Side-chain replacements in a minibinder against the response regulator RegA

The starting design was a 65-residue minibinder that laid two helices against RegA, the response regulator of a two-component system.

Target: MKTCLLIDDDALYLSALKRSLERRGYRVETAMTSVEAIAAATAHAPDFALVDLKLAEDSGLDLVGPLREAHAATRIVLVTGYASVATAVEAIKRGADHYLAKPTTVDAILRAIGEKEGAEPEPEDTMTPLSRLEWEHIQQAMIDSQGNISAAARLLGMHRRSLQRKLAKKPGRERRSPDELD

Starting binder: HSDEEIVERVFEFMEENFRNIEEQYERLEENGGSEEDREEVQAYFRQMVDFFSEFKRYVKELESQ

Structure prediction before any mutation:
């Protein structure tokens, strides 16, 4: 049985996330403070820890080091409602494995930690380093489309590999693509 | 960590988050959703667009050093 540790000062969010992960077969430990988090990590050696960056009296960034020291193999996933490049870079430098913006789902969390790694993944190399720099056009199209992902993808062309895998056989639609959203 | 490694890791984080946004839109289409549900996903999308804008600036600053 896999164990996870949820670290967040929002008790309602913790309860909801805990119930969802328990339905997926996880043993779930929770902590609302840094002191509780370190104690739980030491006691339970979780397979992953989900760490909110903003805790009532502390920063979740400061937990990355102690969590790594408590159990080196724990996958450390940072979550925040205030995503910024500065905190993402700092998270990487401190050794976090993943960084997710809120709102997030259990499926997104489990995907990030590689719960489907049992099969050899198809290469998802839809973007080379040079292609990633062309993401500048993505930003402009997102602004021009006022956040309409379908319209933005059509304007961009270059982020199309992710969307085209879902749309490749027909104009606009595979699995009810974002193109059907307002 | 080298600047290249950091940039690659931030790209991976962005790709992961955009994929999550697409998945949330797909679930709203399949299961139905309220106006508030759709507004929440659009706010997440805009947050990630803002993140991407910031990231472009970060990369340009590195290239100018």
């Amino acid at each position: 049985m896999k164990t996870c540790l949820l670290i967040d000062d929002d008790a309602l969010y913790l309860s909801a996330l805990k119930r969802s992960l328990e339905r997926r077969g996880y043993r779930v430990e929770t902590a609302m403070t840094s002191v509780e988090a370190i104690a739980a990590a030491t006691a339970h050696a979780p397979d992953f820890a989900l760490v909110d960056l903003k805790l009532a009296e502390d920063s979740g960034l400061d937990l990355v080091g102690p969590l790594r020291e408590a159990h080196a193999a724990t996958r450390i996933v940072l979550v925040t409602g205030y995503a910024s490049v500065a905190t993402a870079v700092e998270a990487i430098k401190r050794g976090a494995d993943h960084y997710l913006a809120k709102p997030t789902t259990v499926d997104a969390i489990l995907r990030a930690i590689g719960e489907k790694e049992g099969a050899e993944p198809e290469p998802e190399d839809t973007m080379t380093p040079l292609s990633r720099l062309e993401w500048e056009h993505i930003q402009q199209a997102m602004i021009d489309s006022q956040g309409n992902i379908s319209a933005a993808a059509r304007l961009l062309g270059m982020h199309r590999r992710s969307l085209q895998r879902k749309l490749a056989k027909k104009p606009g639609r595979e699995r009810r693509s974002p193109d059907e959203l307002d | 960590h080298s600047d290249e490694e950091i940039v690659e890791r931030v790209f991976e984080f962005m790709e992961e988050n955009f994929r999550n946004i697409e998945e949330q839109y797909e679930r709203l289409e399949e299961n139905g959703g309220s106006e508030e549900d759709r507004e929440e996903v659009q706010a997440y999308f805009r947050q990630m667009v803002d993140f991407f804008s910031e990231f472009k600036r970060y990369v340009k600053e590195l290239e100018s050093q």

Binder helix 1 set I6 and F13 against target I92, while its N17 hydrogen-bonded to the backbone of target Y99 and A101 and its E23 paired with target R111. From helix 2, F51, F55 and Y58 gathered around target V85, and F45 and F52 reached target M142 and W135, respectively. All structures and changes in binding described here were computed, not measured.

1. In comparison to the running best, the binder carrying E30->Q showed no change in predicted affinity. This helix 1 position had no steady target contact with or without its charge, and the starting design was kept.

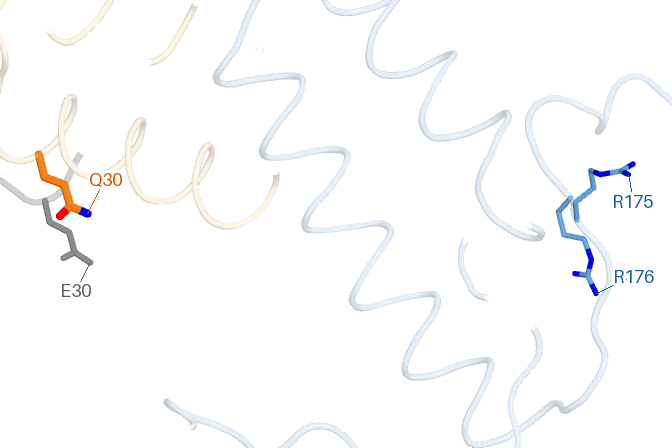
E30->Q near target R175 and R176, with the old side chain gray, the new one orange and target residues blue. Dashes in these pictures mark polar contacts in a single prediction; only those that persist from model to model count as bonds in the text.

2. According to the structural model, E8->Y left binding essentially unaffected. The binder moved, but the aromatic ring found no lasting partner from helix 1, just as the glutamate had found none.

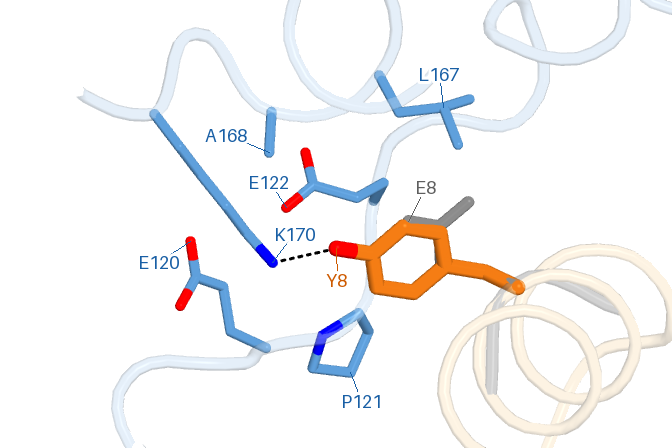
E8->Y with target E120, E122 and K170, the old binder overlaid on the new pose.

3. As a result of F55->Y, predicted affinity increased, and this mutant became the running best. The phenylalanine on helix 2 had rested on target V85, whereas the tyrosine only grazed it, so local contacts did not explain the gain. The binder resettled, and a new hydrogen bond from its Q24 to the backbone of target P103 may have contributed.

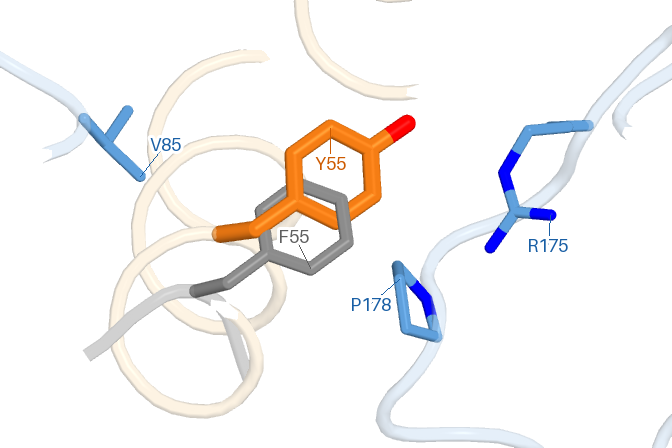
F55->Y with target V85, R175 and P178.

4. With E26->K, V49->A and F52->M included, the binder was expected to track the running best closely. Position 26 stayed free of the target. On helix 2, A49 exchanged the valine's contact with target I143 for a backbone hydrogen bond to target Q139, and M52 still met target W135. None was kept.

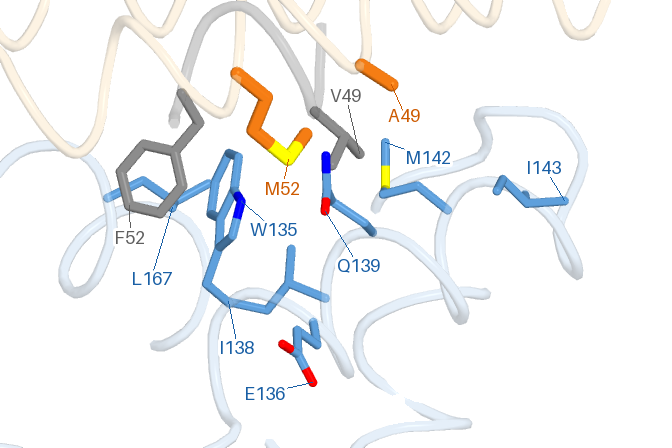
F52->M and V49->A with target W135, Q139 and I143.

5. Once R9->F, Q47->N, F52->Y and V59->M were introduced, the predicted interaction weakened sharply. F9 lost the arginine's hydrogen bond to the backbone of target A96 and lay against target I92, D97 and H98, which binder F13 vacated. The two rings may have competed for one site. N47 also lost the glutamine's backbone hydrogen bonds, Y52 moved to target I143 and M59 touched nothing steadily, so the blame could not be assigned.

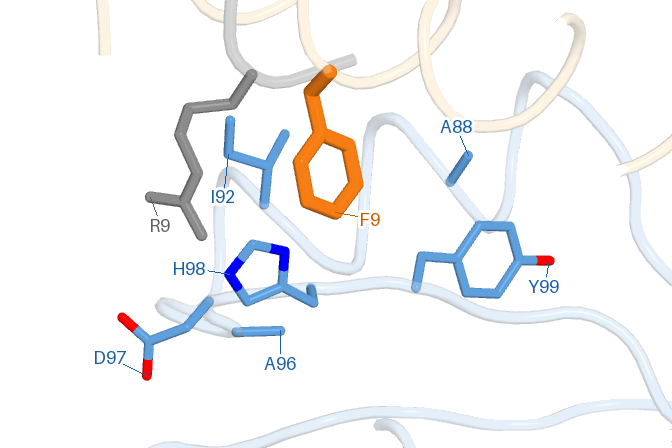
R9->F with target I92, A96, D97 and H98.

6. When F52->Y was modeled alone, the complex was about as stable as the running best, which stayed in place. The ring traded target W135 and Q139 for E136 and I143, apparently an even exchange. This replacement alone therefore did not account for the previous loss.

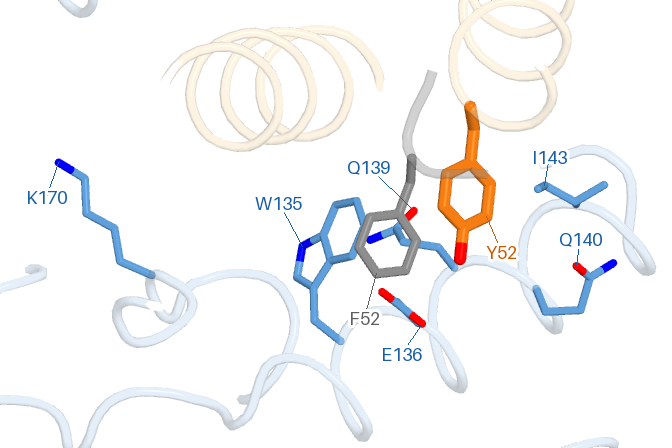
F52->Y with target W135, E136, Q139 and I143.

7. Compared with the running best, the binder carrying E8->R showed no change in predicted affinity and was set aside. Even with its charge reversed, position 8 made no steady target contact.

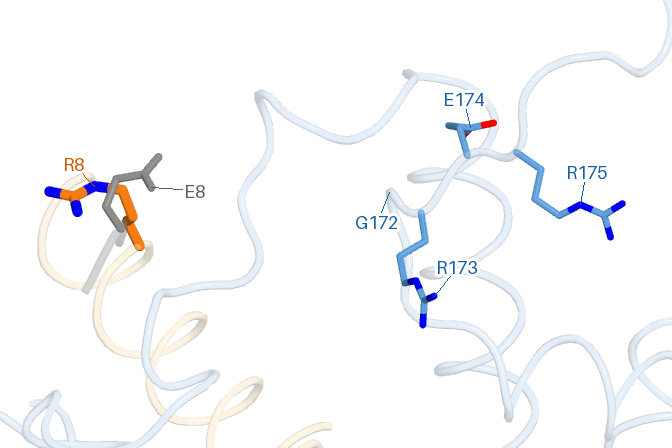
E8->R near target R173, E174 and R175.

8. According to the structural model, F45->Y, E54->R, K56->P and E63->I greatly decreased binding, leaving no reliable placement for the binder. F45 had touched target M142 and L167, E54 had hydrogen-bonded to the backbone of target V85 and A86, K56 had paired with target D182, and E63 had been free. A proline inside helix 2 was a plausible culprit, since it cannot donate a helical hydrogen bond, but it was not tested alone.

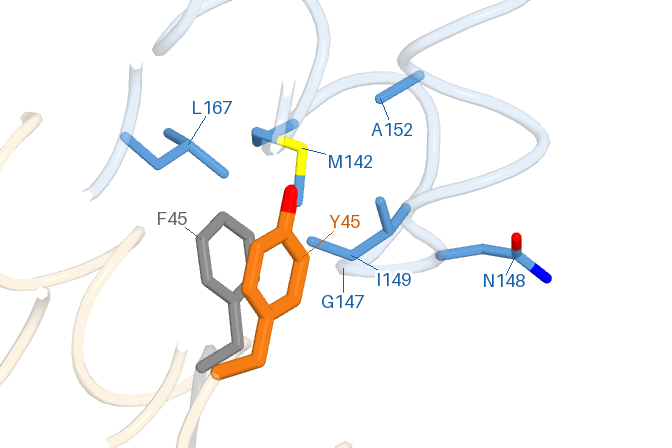
F45->Y with target M142, I149 and L167, the mutant overlaid on the earlier pose.

9. As a result of N17->L, E23->R, R27->M and E63->F, predicted affinity fell. L17 stayed against the target's Y99–A101 strand but could not make the asparagine's hydrogen bonds to its backbone. R23 put a like charge beside target R111 where there had been a salt bridge. Both probably hurt, while M27 gave up a glancing contact and F63 reached target G157.

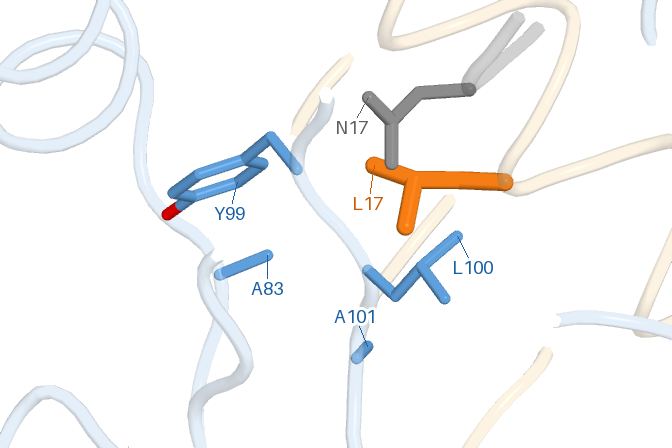
N17->L with target Y99, L100 and A101.

10. With E15->Y, E22->Q, F51->Y and K56->L included, the binder was expected to underperform the running best. Positions 15 and 22 on helix 1 lost their target contacts, and L56 could not keep the salt bridge to target D182. Y51 remained on target A83–V85 but lost A88, perhaps because a hydroxyl suited that small, largely nonpolar patch poorly.

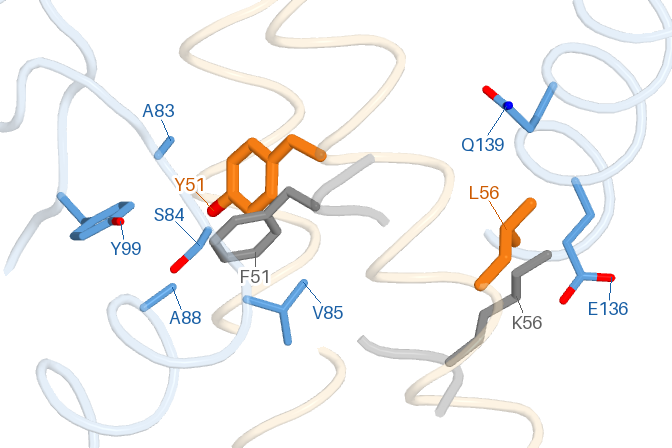
F51->Y and K56->L with target A83, V85, A88 and Q139.

11. Once E8->R, V10->L, F11->Y and F52->Y were introduced, the predicted interaction strengthened, giving a new running best. The longer L10 settled onto target A88, V89 and I92, which the valine had only brushed. In a rearranged complex, Y11 left target P171 and Y52 left target W135 and Q139. Both now lay on target L130 and hydrogen-bonded to target E134, as phenylalanine side chains could not. R8 stayed free. E8->R and F52->Y had each been neutral alone, suggesting that the gain needed L10, Y11 or the combination.

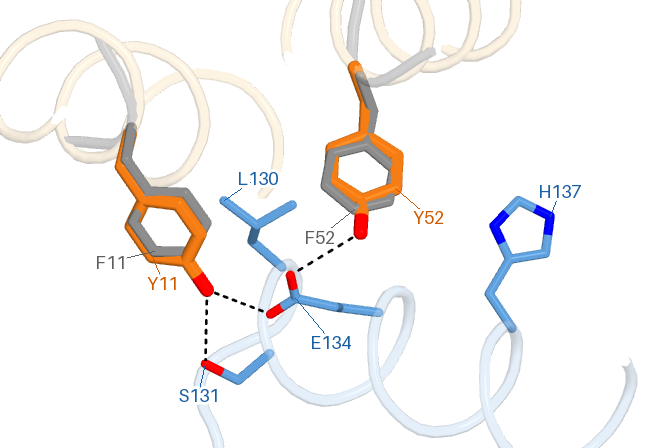
F52->Y and F11->Y with target L130, E134 and H137, the old binder overlaid on the new pose.

12. When E22->N, Y44->W and E54->Y were modeled, the complex was strongly destabilized. N22 lost the glutamate's contact with target P129 and its salt bridge to target R132. W44 kept target P103 but lost A101, and Y54 no longer hydrogen-bonded to the backbone of target V85. Binder Y11 and M14 also came away from target L130.

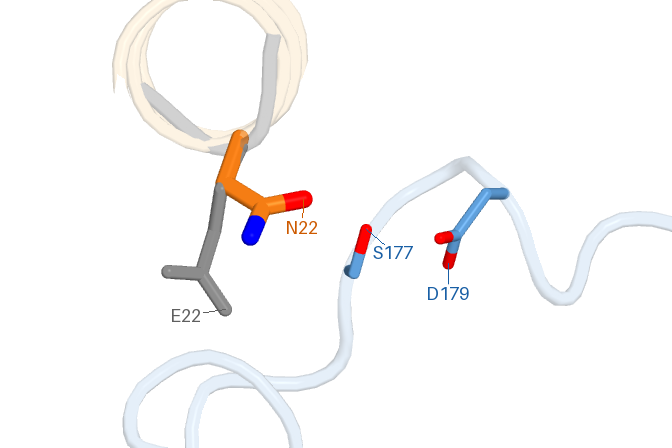
E22->N near target S177 and D179, the old binder overlaid on the new pose.

13. In comparison to the running best, the binder carrying E22->R alone showed a loss of predicted affinity. The link to target P129 and R132 disappeared again, as did the hold of binder Y11 and M14 on target L130. The salt bridge probably helped secure this stretch of the target against helix 1.

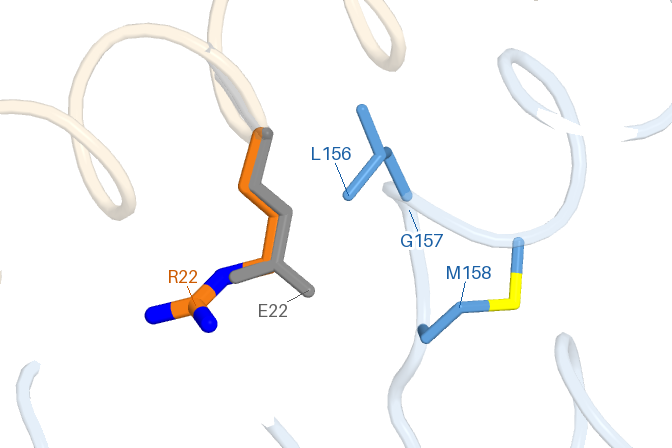
E22->R near target L156, G157 and M158, the old binder overlaid on the new pose.

14. According to the structural model, K60->E left binding about the same. Near the end of helix 2, the lysine had touched target G157, while the glutamate reached target M158 and hydrogen-bonded to the backbone of H159. That peripheral bond brought no evident benefit, and K60 was kept.

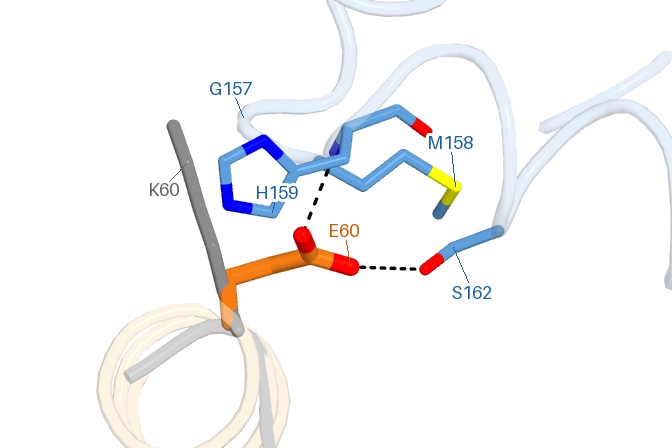
K60->E with target G157, M158 and H159.

15. As a result of R19->V, N20->G, E54->D and K56->R, predicted affinity decreased. V19 lost a salt bridge to target E122. G20 lost target A108 and a hydrogen bond to R111, and glycine may also have loosened helix 1. The shorter D54 no longer bonded to the backbone of target V85. A new hydrogen bond from R56 to the backbone of target L156 apparently did not compensate.

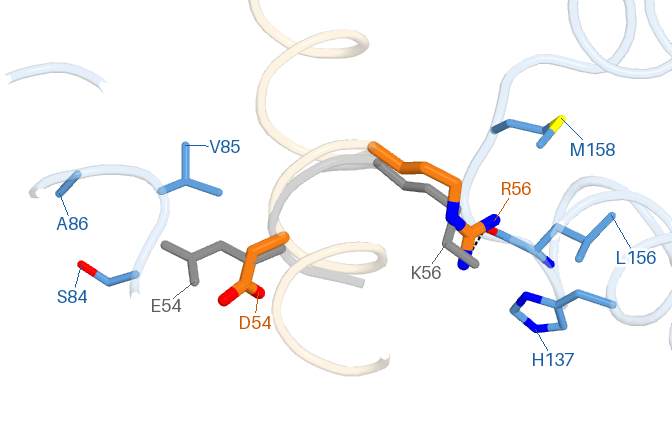
K56->R and E54->D with target S84, V85, H137 and L156.

16. With I6->Y, F13->E, E15->D and F51->H included, the binder was expected to fall far short of the running best, and no dependable complex emerged. I6 and F13 had covered target I92, F51 had covered target V85 and A88, and E15 had touched target L130. Bringing charged or polar groups onto the nonpolar surface was the likely cause.

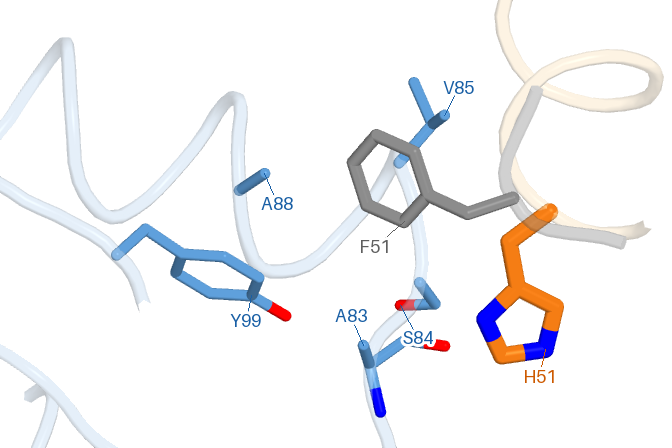
F51->H with target A83, V85 and A88, the mutant overlaid on the earlier pose.

17. Once R19->E, E40->A and Q47->N were introduced, the predicted interaction strengthened, and this mutant became the running best. E19 left target R111 and E122 for P129, possibly relieving repulsion between the two arginines. A40 only skimmed target P103, where the glutamate had rested. N47 kept the hydrogen bond to the backbone of target A83 and added contact with Y82, unlike in mutant 5. No single replacement could be credited.

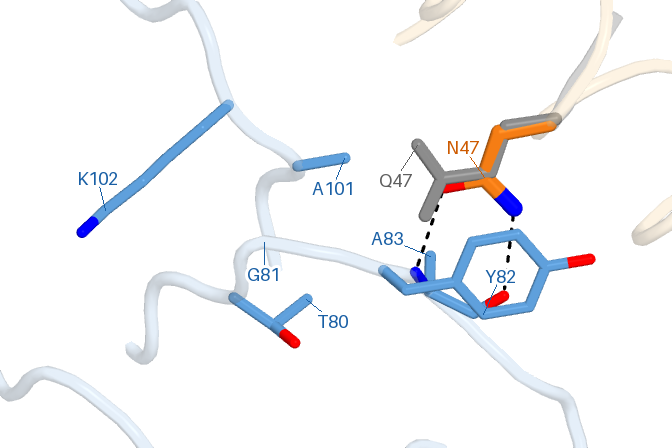
Q47->N with target Y82, A83 and K102.

18. When I6->W, F18->L and F51->Y were modeled, the complex was severely destabilized and the binder could not be placed with confidence. I6 had fitted against target V89, I92 and K93, F18 against target L130 and L133, and F51 against target A83–V85 and A88. Changing the size of all three probably spoiled these fits.

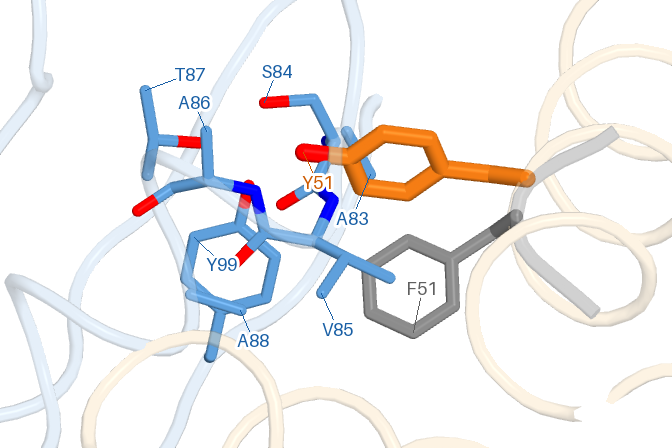
F51->Y with target A83, V85 and A88, the mutant overlaid on the earlier pose.

The best design overall was mutant 17, with a confidently modeled interface and far better predicted binding than the start. It carried E8->R, V10->L, F11->Y, R19->E, E40->A, Q47->N, F52->Y and F55->Y.

Final binder: HSDEEIVRRLYEFMEENFENIEEQYERLEENGGSEEDREAVQAYFRNMVDFYSEYKRYVKELESQ

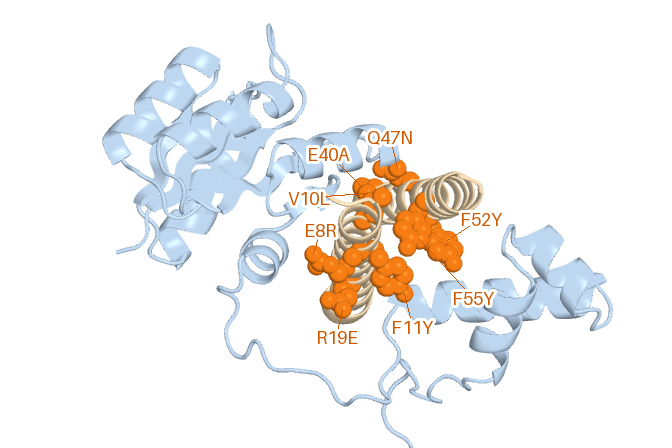
The final complex, with the target pale blue, the binder pale orange and side chains that differ from the start as orange spheres.

The predictions favored nonpolar cover for target V85, A88, V89 and I92, supplied by binder I6, L10, F13 and F51. At target L130–E134 they favored F18 beside two tyrosines, Y11 and Y52, able to hydrogen-bond to E134. Around these patches, binder N17, N47 and E54 bonded to the target backbone, N20 and E23 engaged target R111, and E22 paired with target R132. Tyrosine was preferred to phenylalanine at binder position 55, while positions 8, 30 and 60 tolerated the changes tried.

The clearest thing to avoid was a positive charge at binder position 22. On the weaker evidence of combined replacements, the predictions also disfavored arginine at 23, larger or more polar side chains at 6 and 51, a charge at 13, loss of the hydrogen bonds at 17 and 54, and proline or glycine within the helices.